How can a binder grip a surface where greasy side chains lie among charged ones? It must bury the first without stranding the second away from water or a partner. That is the problem at this site on a class II aldolase/adducin family protein from Desulfurobacteriaceae. All structures and outcomes here are computed, not measured in a laboratory.

Target sequence: MYEFLKEKKELVKVGKIIFESGLTDTHGGNISMRIDDYILIKKSGKMLGYLEPIDIVVTTVDENPMLDKNASIELKVHRAIYQAFPEVKGIVHAHSPYTVACSLVYDEIVPVDSEGKLLLGKIPVLSAKQVVSSDEVAQELPKLLKSSPVAVVKSHGPFAVGKTLEEALKYLSALENSCKIISILKAMEM

Starting minibinder: SEEEEQEKEDSEEFQLLNERLFIKLFELAKAIANGDDEAAEKLIAEIEATLEELFAIAYRAASVRDQLDTLRYYRGKFRRRRRRYRRRRR

Folding the sequences together gives this model.
Amino acid sequence: MYEFLKEKKELVKVGKIIFESGLTDTHGGNISMRIDDYILIKKSGKMLGYLEPIDIVVTTVDENPMLDKNASIELKVHRAIYQAFPEVKGIVHAHSPYTVACSLVYDEIVPVDSEGKLLLGKIPVLSAKQVVSSDEVAQELPKLLKSSPVAVVKSHGPFAVGKTLEEALKYLSALENSCKIISILKAMEM
Amino acid sequence: SEEEEQEKEDSEEFQLLNERLFIKLFELAKAIANGDDEAAEKLIAEIEATLEELFAIAYRAASVRDQLDTLRYYRGKFRRRRRRYRRRRR
């Protein structure tokens, strides 16, 4: 009965990995995948660590009020990214604590570890008046993602993108690890 | 209970059938726009089948409501009969 069952199972798996790896709080974060004209996205109010296939909403790249019902409140941000970048097929957003911490201190996050330097480069930080379900974020975040696979909404968390959901997860995880190392080094200076 | 289990199963089935319905409607709109008459005809048949399944779930829910209304009717008659009995004893 499930439409896109294989893809829904992949989202379930990634949600569990994000939670178990400590990349988000229990109820924070949202993930999505693009398949042709469709967006598959986490249902509003569901925990990433305990998703089931029925918790994945199927909607479209263009607005569709009937299909958009019950989707994550961040759907507008995910949709704006997919509309701006046809090659993006996966988006991961999480409340990654070291990344959030770095976003409060820096306007641009520059990894100092070898893996972060290799995978990321300079990571832009967006200051916005409203950080959740935000028209401003939906409008501005794609501009930053033009030259970076991840951008961070100050105080809120990263949005990472990829040609696959796994690639988006890789960038999110790499950034959190880089931000943890930056935080440790800063604490050692004191 | 059996009733709670049936309501949950109907709710999940209804959600999945609604998802299927709207996906097929989206595909139908694309088939019409592309002039693909064969695909459109096939999708119309699939949509009709999906609607029949949705109506079966709705019919079960309506039947339960009718049974509940019947019980409420007899409960009202019982309460009116009890009030008349109590007044006679006062």
């Amino acid at each position: 009965m499930y439409e896109f069952l294989k893809e829904k199972k992949e989202l379930v798996k990634v949600g569990k990995i994000i939670f178990e790896s400590g990349l988000t709080d229990t109820h924070g974060g949202n993930i999505s995948m693009r398949i042709d004209d469709y967006i598959l996205i986490k249902k509003s109010g569901k925990m990433l660590g305990y998703l089931e296939p029925i918790d994945i909403v199927v909607t479209t790249v263009d607005e569709n009020p009937m299909l958009d019902k019950n989707a994550s409140i961040e759907l507008k941000v995910h949709r704006a990214i997919y509309q701006a970048f046809p090659e993006v097929k996966g988006i991961v957003h999480a409340h990654s604590p070291y990344t959030v911490a770095c976003s409060l201190v820096y306007d641009e996050i520059v990894p100092v570890d070898s893996e972060g330097k290799l995978l990321l480069g300079k990571i832009p930080v967006l200051s916005a008046k409203q950080v959740v379900s935000s028209d401003e974020v939906a409008q501005e975040l794609p501009k930053l993602l033009k030259s970076s696979p991840v951008a961070v909404v100050k105080s809120h968390g990263p949005f990472a993108v990829g040609k696959t959901l796994e690639e988006a997860l890789k960038y999110l995880s790499a950034l959190e690890n880089s931000c943890k190392i930056i935080s440790i080094l800063k604490a050692m200076e004191m | 209970s059996e009733e709670e289990e049936q309501e949950k199963e109907d709710s999940e089935e209804f959600q999945l059938l609604n998802e299927r319905l709207f996906i097929k409607l989206f595909e139908l709109a694309k088939a019409i726009a592309n002039g693909d008459d064969e695909a459109a005809e096939k999708l119309i048949a699939e949509i009709e089948a999906t609607l029949e399944e949705l109506f079966a779930i709705a019919y079960r829910a309506a039947s339960v409501r009718d049974q509940l209304d019947t019980l409420r009717y007899y409960r009202g008659k019982f309460r009116r009969r009890r009030r008349r009995y109590r007044r006679r004893r006062r």

At the start, the binder's first helix covers the target's I54, V58, Y38 and M66, and forms salt bridges with its E3, K8 and D37. Every mutation is in the binder.

## Positions 15, 19 and 20

Q15 hydrogen-bonds to the backbone of target I54, while E19 and R20 pair with target K8 and E3. What follows from Q to W at position 15, E to I at 19 and R to W at 20?

Predicted affinity is far lower, with no reliable pose, so the starting design stays. Hydrophobic bulk probably cannot replace these polar links.

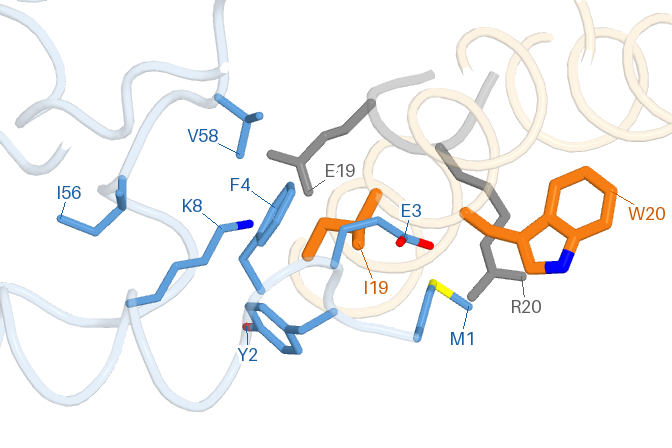
E to I at 19 and R to W at 20, overlaid on the earlier pose near target E3 and K8, with old side chains gray, new ones orange and target residues blue. Each close-up shows one of several predicted models, with close polar atoms joined by dashes; a bond that most other predictions lack is treated as absent in the text.

## Positions 24, 26 and 67

F26 rests against target D37, Y38 and T60; K24 and Q67 make no lasting contact. What about K to L at position 24, F to M at 26 and Q to Y at 67?

This variant is far superior by the score and becomes the best design so far. The pose shifts: M26 keeps target D37 and Y38, L24 stays clear, and Y67, on the third helix, reaches target M66 and K69. Q15 and N18 gain hydrogen bonds to target K43 and the M66 backbone, respectively. Engaging another helix may help, though no mutation is tested alone.

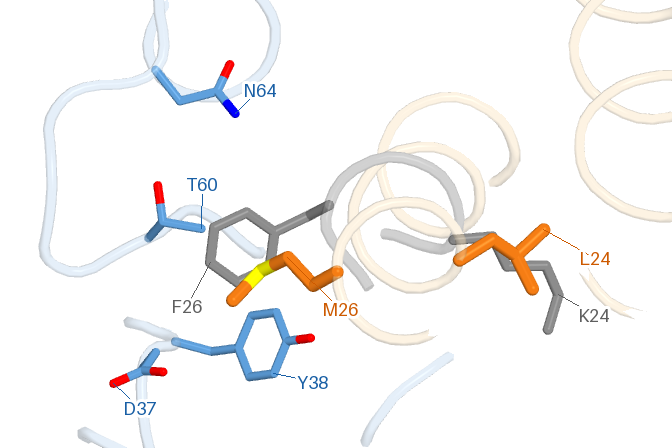
F to M at 26 and K to L at 24, with target D37, Y38 and T60.

## Positions 18 and 22

N18 bonds to the backbone of target M66, and F22 lies against target N64, M66 and L67. How do N to I at position 18 and F to Y at 22 fare?

The variant is predicted to bind more weakly. Both residues keep their neighbors, but isoleucine's side chain cannot hydrogen-bond, a plausible cost.

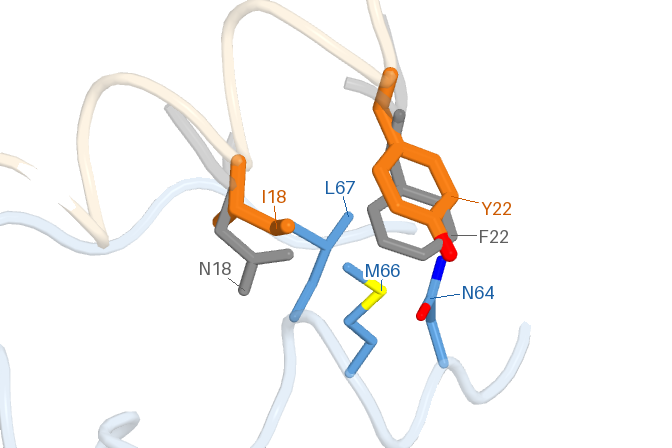
F to Y at 22 and N to I at 18, with target N64, M66 and L67.

## Positions 12, 26 and 67

E12 touches target I54, M26 target D37 and Y38, and Y67 target M66 and K69. What comes of E to K at position 12, M to E at 26 and Y to H at 67?

The result is far inferior by the score, and its placement is uncertain. One possible cause is repulsion between E26 and target D37.

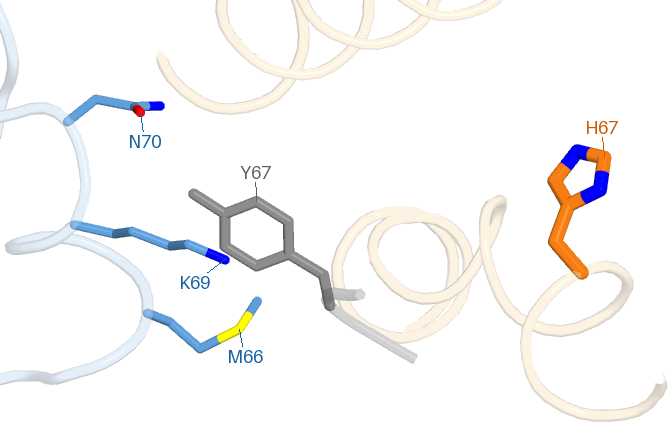
Y to H at 67, overlaid on the earlier pose near target M66 and K69.

## Positions 18 and 22 again

N18 and F22 both meet target M66. What happens with N to T at position 18 and F to R at 22?

Predicted affinity is much lower, and no dependable pose emerges. Charged arginine probably suits this greasy patch poorly.

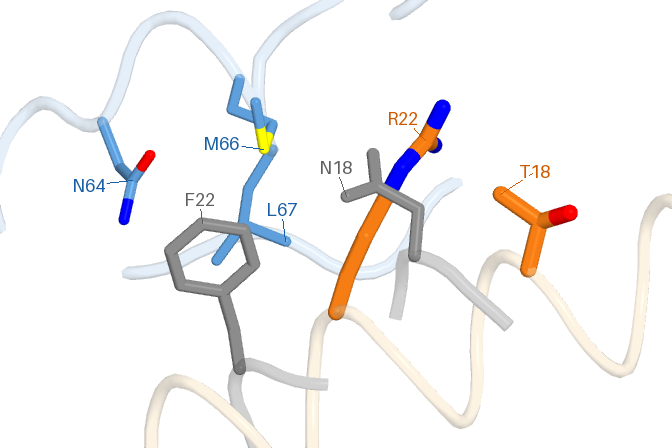
F to R at 22 and N to T at 18, with target M66 and L67.

## Positions 16, 26 and 66

L16 covers target Y2 and I54, M26 meets target D37 and Y38, and D66 pairs with target K69. What do L to Y at position 16, M to Y at 26 and D to Q at 66 bring?

The variant is predicted to bind far more weakly. Both tyrosines make hydrogen bonds, but the pose shifts, Q15 loses target K43, N18 loses target M66, and neutral Q66 forms no salt bridge. The new bonds apparently do not repay these losses.

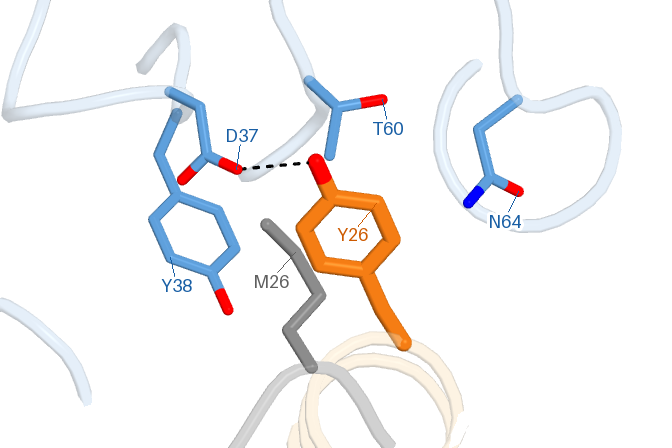
M to Y at 26, with target D37, Y38 and T60.

## Positions 15 and 22

Q15 bonds to target K43 and the I54 backbone; F22 covers target M66 and L67. What of Q to V at position 15 and F to H at 22?

By the score this is far inferior, with no trustworthy pose. Valine cannot make glutamine's bonds and histidine is more polar than phenylalanine; either could matter.

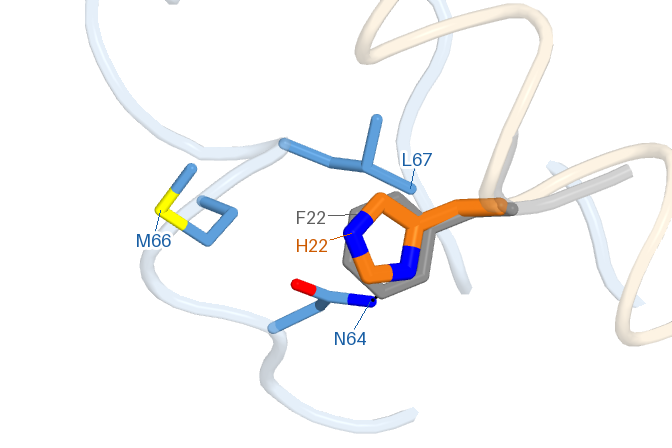
F to H at 22, with target N64, M66 and L67.

## Positions 18 and 67

N18 bonds to target M66, while Y67 spans target M66 and K69. Where do N to I at position 18 and Y to W at 67 lead?

Predicted affinity is lower. I18 only grazes target L67, W67 keeps just target M66, and D66 loses its salt bridge. Missing polar links again offer a likely reason.

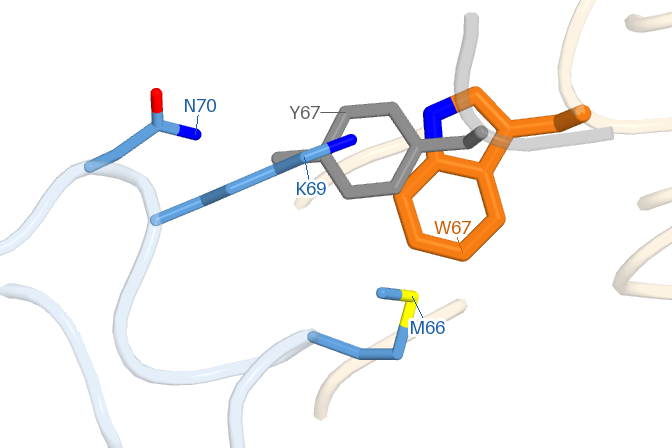
Y to W at 67, with target M66 and K69.

## Positions 12, 66 and 70

E12 touches target I54, D66 pairs with target K69, and T70 meets target M66. How about E to D at position 12, D to E at 66 and T to G at 70?

This variant is predicted to bind much more weakly. D12 keeps its contact, but E66 and G70 have no stable partner, and N18 and Y67 lose target M66. Uncovering that methionine may be the cost.

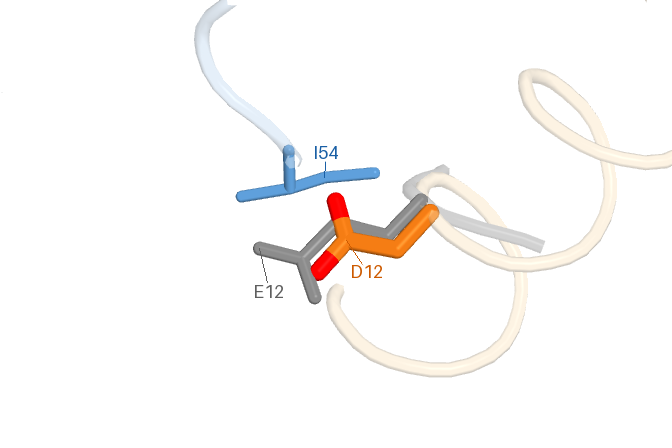
E to D at 12, with target I54.

## Positions 12 and 81

E12 leans on target I54, and R81 has no regular partner on the target. What results from E to D at position 12 and R to M at 81?

Predicted affinity is higher, and both mutations carry forward. D12 keeps target I54, M81 stays off the interface, and F14 now touches target M66. These contacts do not clearly explain the gain.

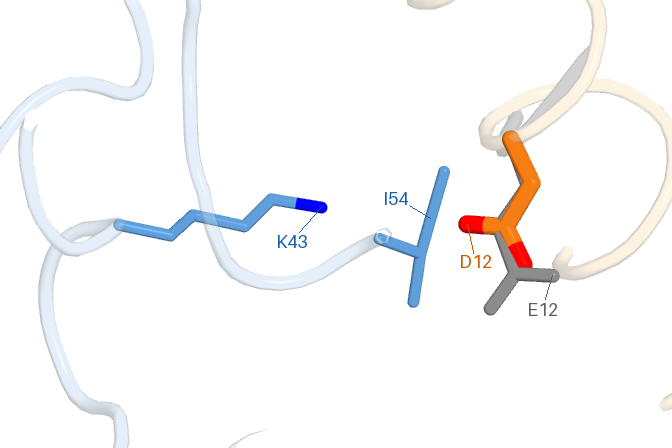
E to D at 12, with target K43 and I54.

## Positions 23, 66 and 70

I23 nestles among target E3, F4 and Y38; D66 and T70 meet target K69 and M66. What follows I to A at position 23, D to G at 66 and T to S at 70?

The variant is inferior by the score. S70 keeps its contact, but A23 scarcely reaches the target and G66 cannot form a salt bridge. Both losses probably contribute.

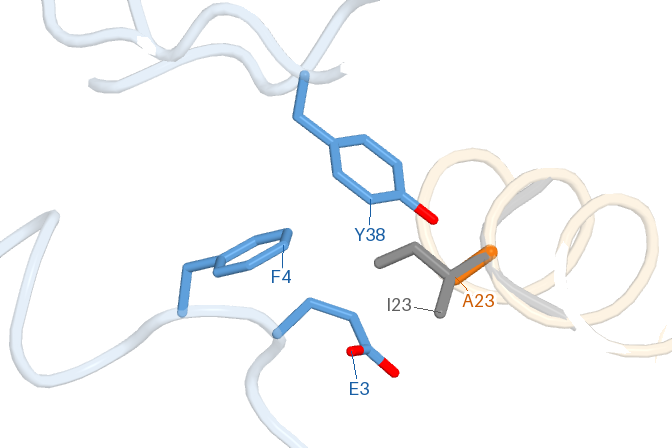
I to A at 23, with target E3, F4 and Y38.

## Positions 66 and 70

D66 still pairs with target K69, and T70 touches target M66. What do D to E at position 66 and T to G at 70 do here?

The variant is predicted to bind more tightly and becomes the best design so far. G70 only brushes target M66, while the longer E66 both pairs with and lies along target K69, which may help. The earlier variant with these mutations, far inferior by the score, lacked only M81. Contacts do not explain why that residue matters.

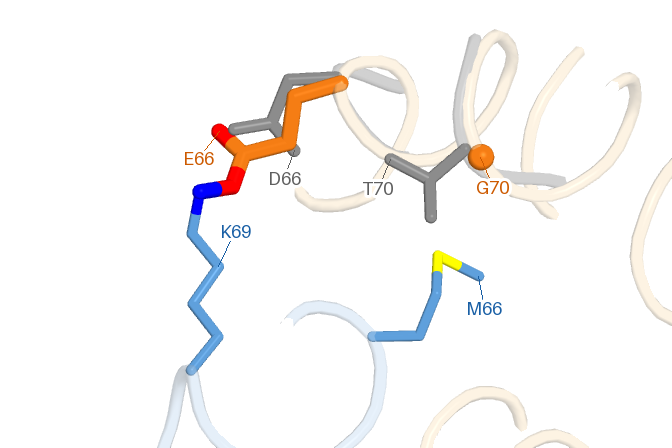
D to E at 66 and T to G at 70, with target M66 and K69.

## Positions 18, 23 and 71

N18 and L71 contact target M66, and I23 meets target E3, F4 and Y38. What about N to L at position 18, I to T at 23 and L to R at 71?

Predicted affinity is far lower, leaving the pose unresolved. Removing a hydrogen bond while making two greasy contacts polar is a likely cause.

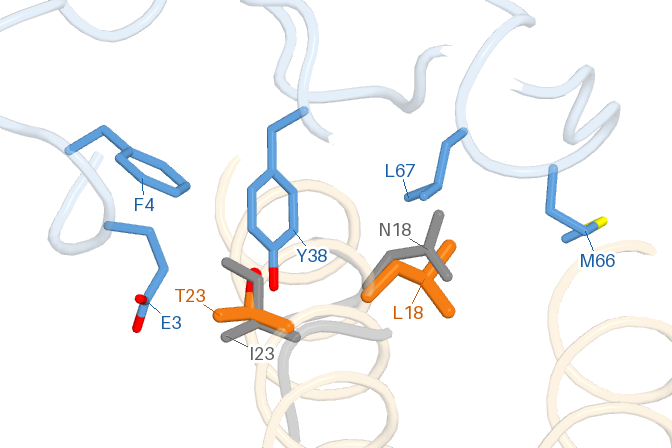
I to T at 23 and N to L at 18, with target F4, Y38 and M66.

## Positions 12, 18 and 71

D12 touches target I54, while N18 and L71 hold target M66. How do D to S at position 12, N to F at 18 and L to M at 71 fare?

They are far inferior by the score. S12 keeps its contact and F18 covers target M66 and L67, but the backbone bond disappears, and F22 and M71 leave target M66. The bulky ring may displace its neighbors.

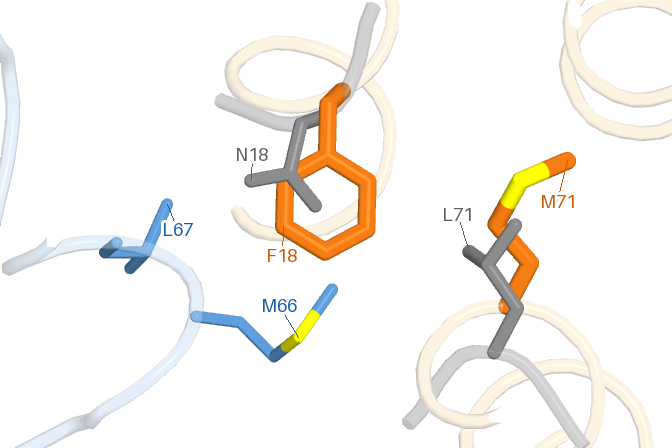
N to F at 18 and L to M at 71, with target M66 and L67.

## Positions 22, 66 and 67

F22 and Y67 both cover target M66, and E66 pairs with target K69. What comes of F to Y at position 22, E to D at 66 and Y to E at 67?

The variant is predicted to bind far more weakly. Both acids pair with target K69, while Y22 moves to target Y38, T60 and L67. An extra salt bridge seemingly cannot replace aromatic cover over the methionine.

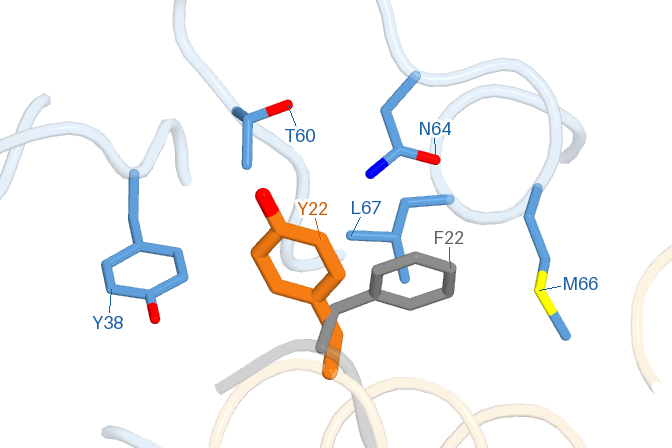
F to Y at 22, with target Y38, T60, M66 and L67.

## Positions 22 and 70

F22 sits against target N64, M66 and L67; G70 hardly reaches target M66. What happens with F to D at position 22 and G to Y at 70?

Predicted affinity is much lower. D22 hydrogen-bonds to target Y38 and touches target L67, and Y70 covers target P65 and M66. Losing the phenyl ring probably outweighs these contacts.

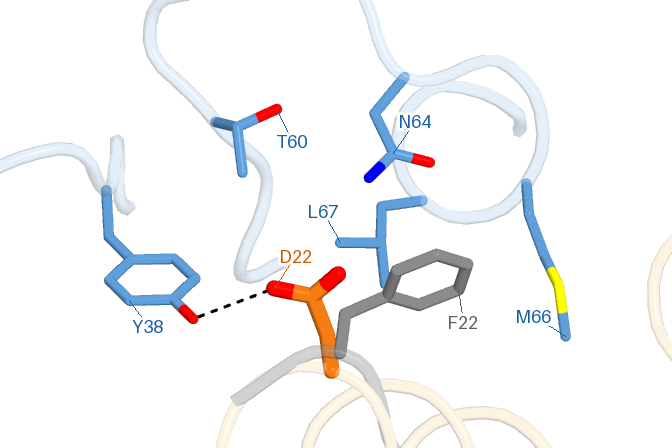
F to D at 22, with target Y38, M66 and L67.

## What this target wants

The overall best design is far superior to the start by the score. It carries D12, L24, M26, E66, Y67, G70 and M81.

Final sequence: SEEEEQEKEDSDEFQLLNERLFILLMELAKAIANGDDEAAEKLIAEIEATLEELFAIAYRAASVREYLDGLRYYRGKFRRMRRRYRRRRR

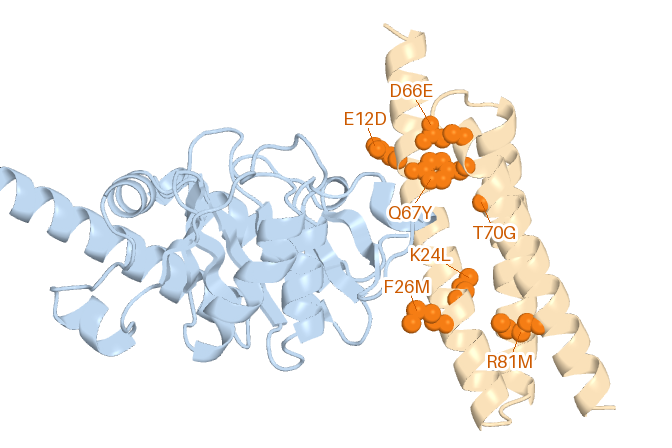
The final complex, with the target pale blue, the binder pale orange and side chains that differ from the start as orange spheres.

The predictions favor hydrophobic cover over target M66 from binder F22, Y67, L71 and Y74, with L16 against target I54, and I23 and M26 against target Y38. Around these, they favor hydrogen-bonding amides at binder positions 15 and 18, and matched charges: E19, R20 and E66 opposite target K8, E3 and K69.

They disfavor replacing the binder's polar anchors with greasy residues, putting polar or charged groups at position 22, and shrinking I23. Because the mutations come in groups, these preferences remain inferences, and each may depend on the rest of the sequence.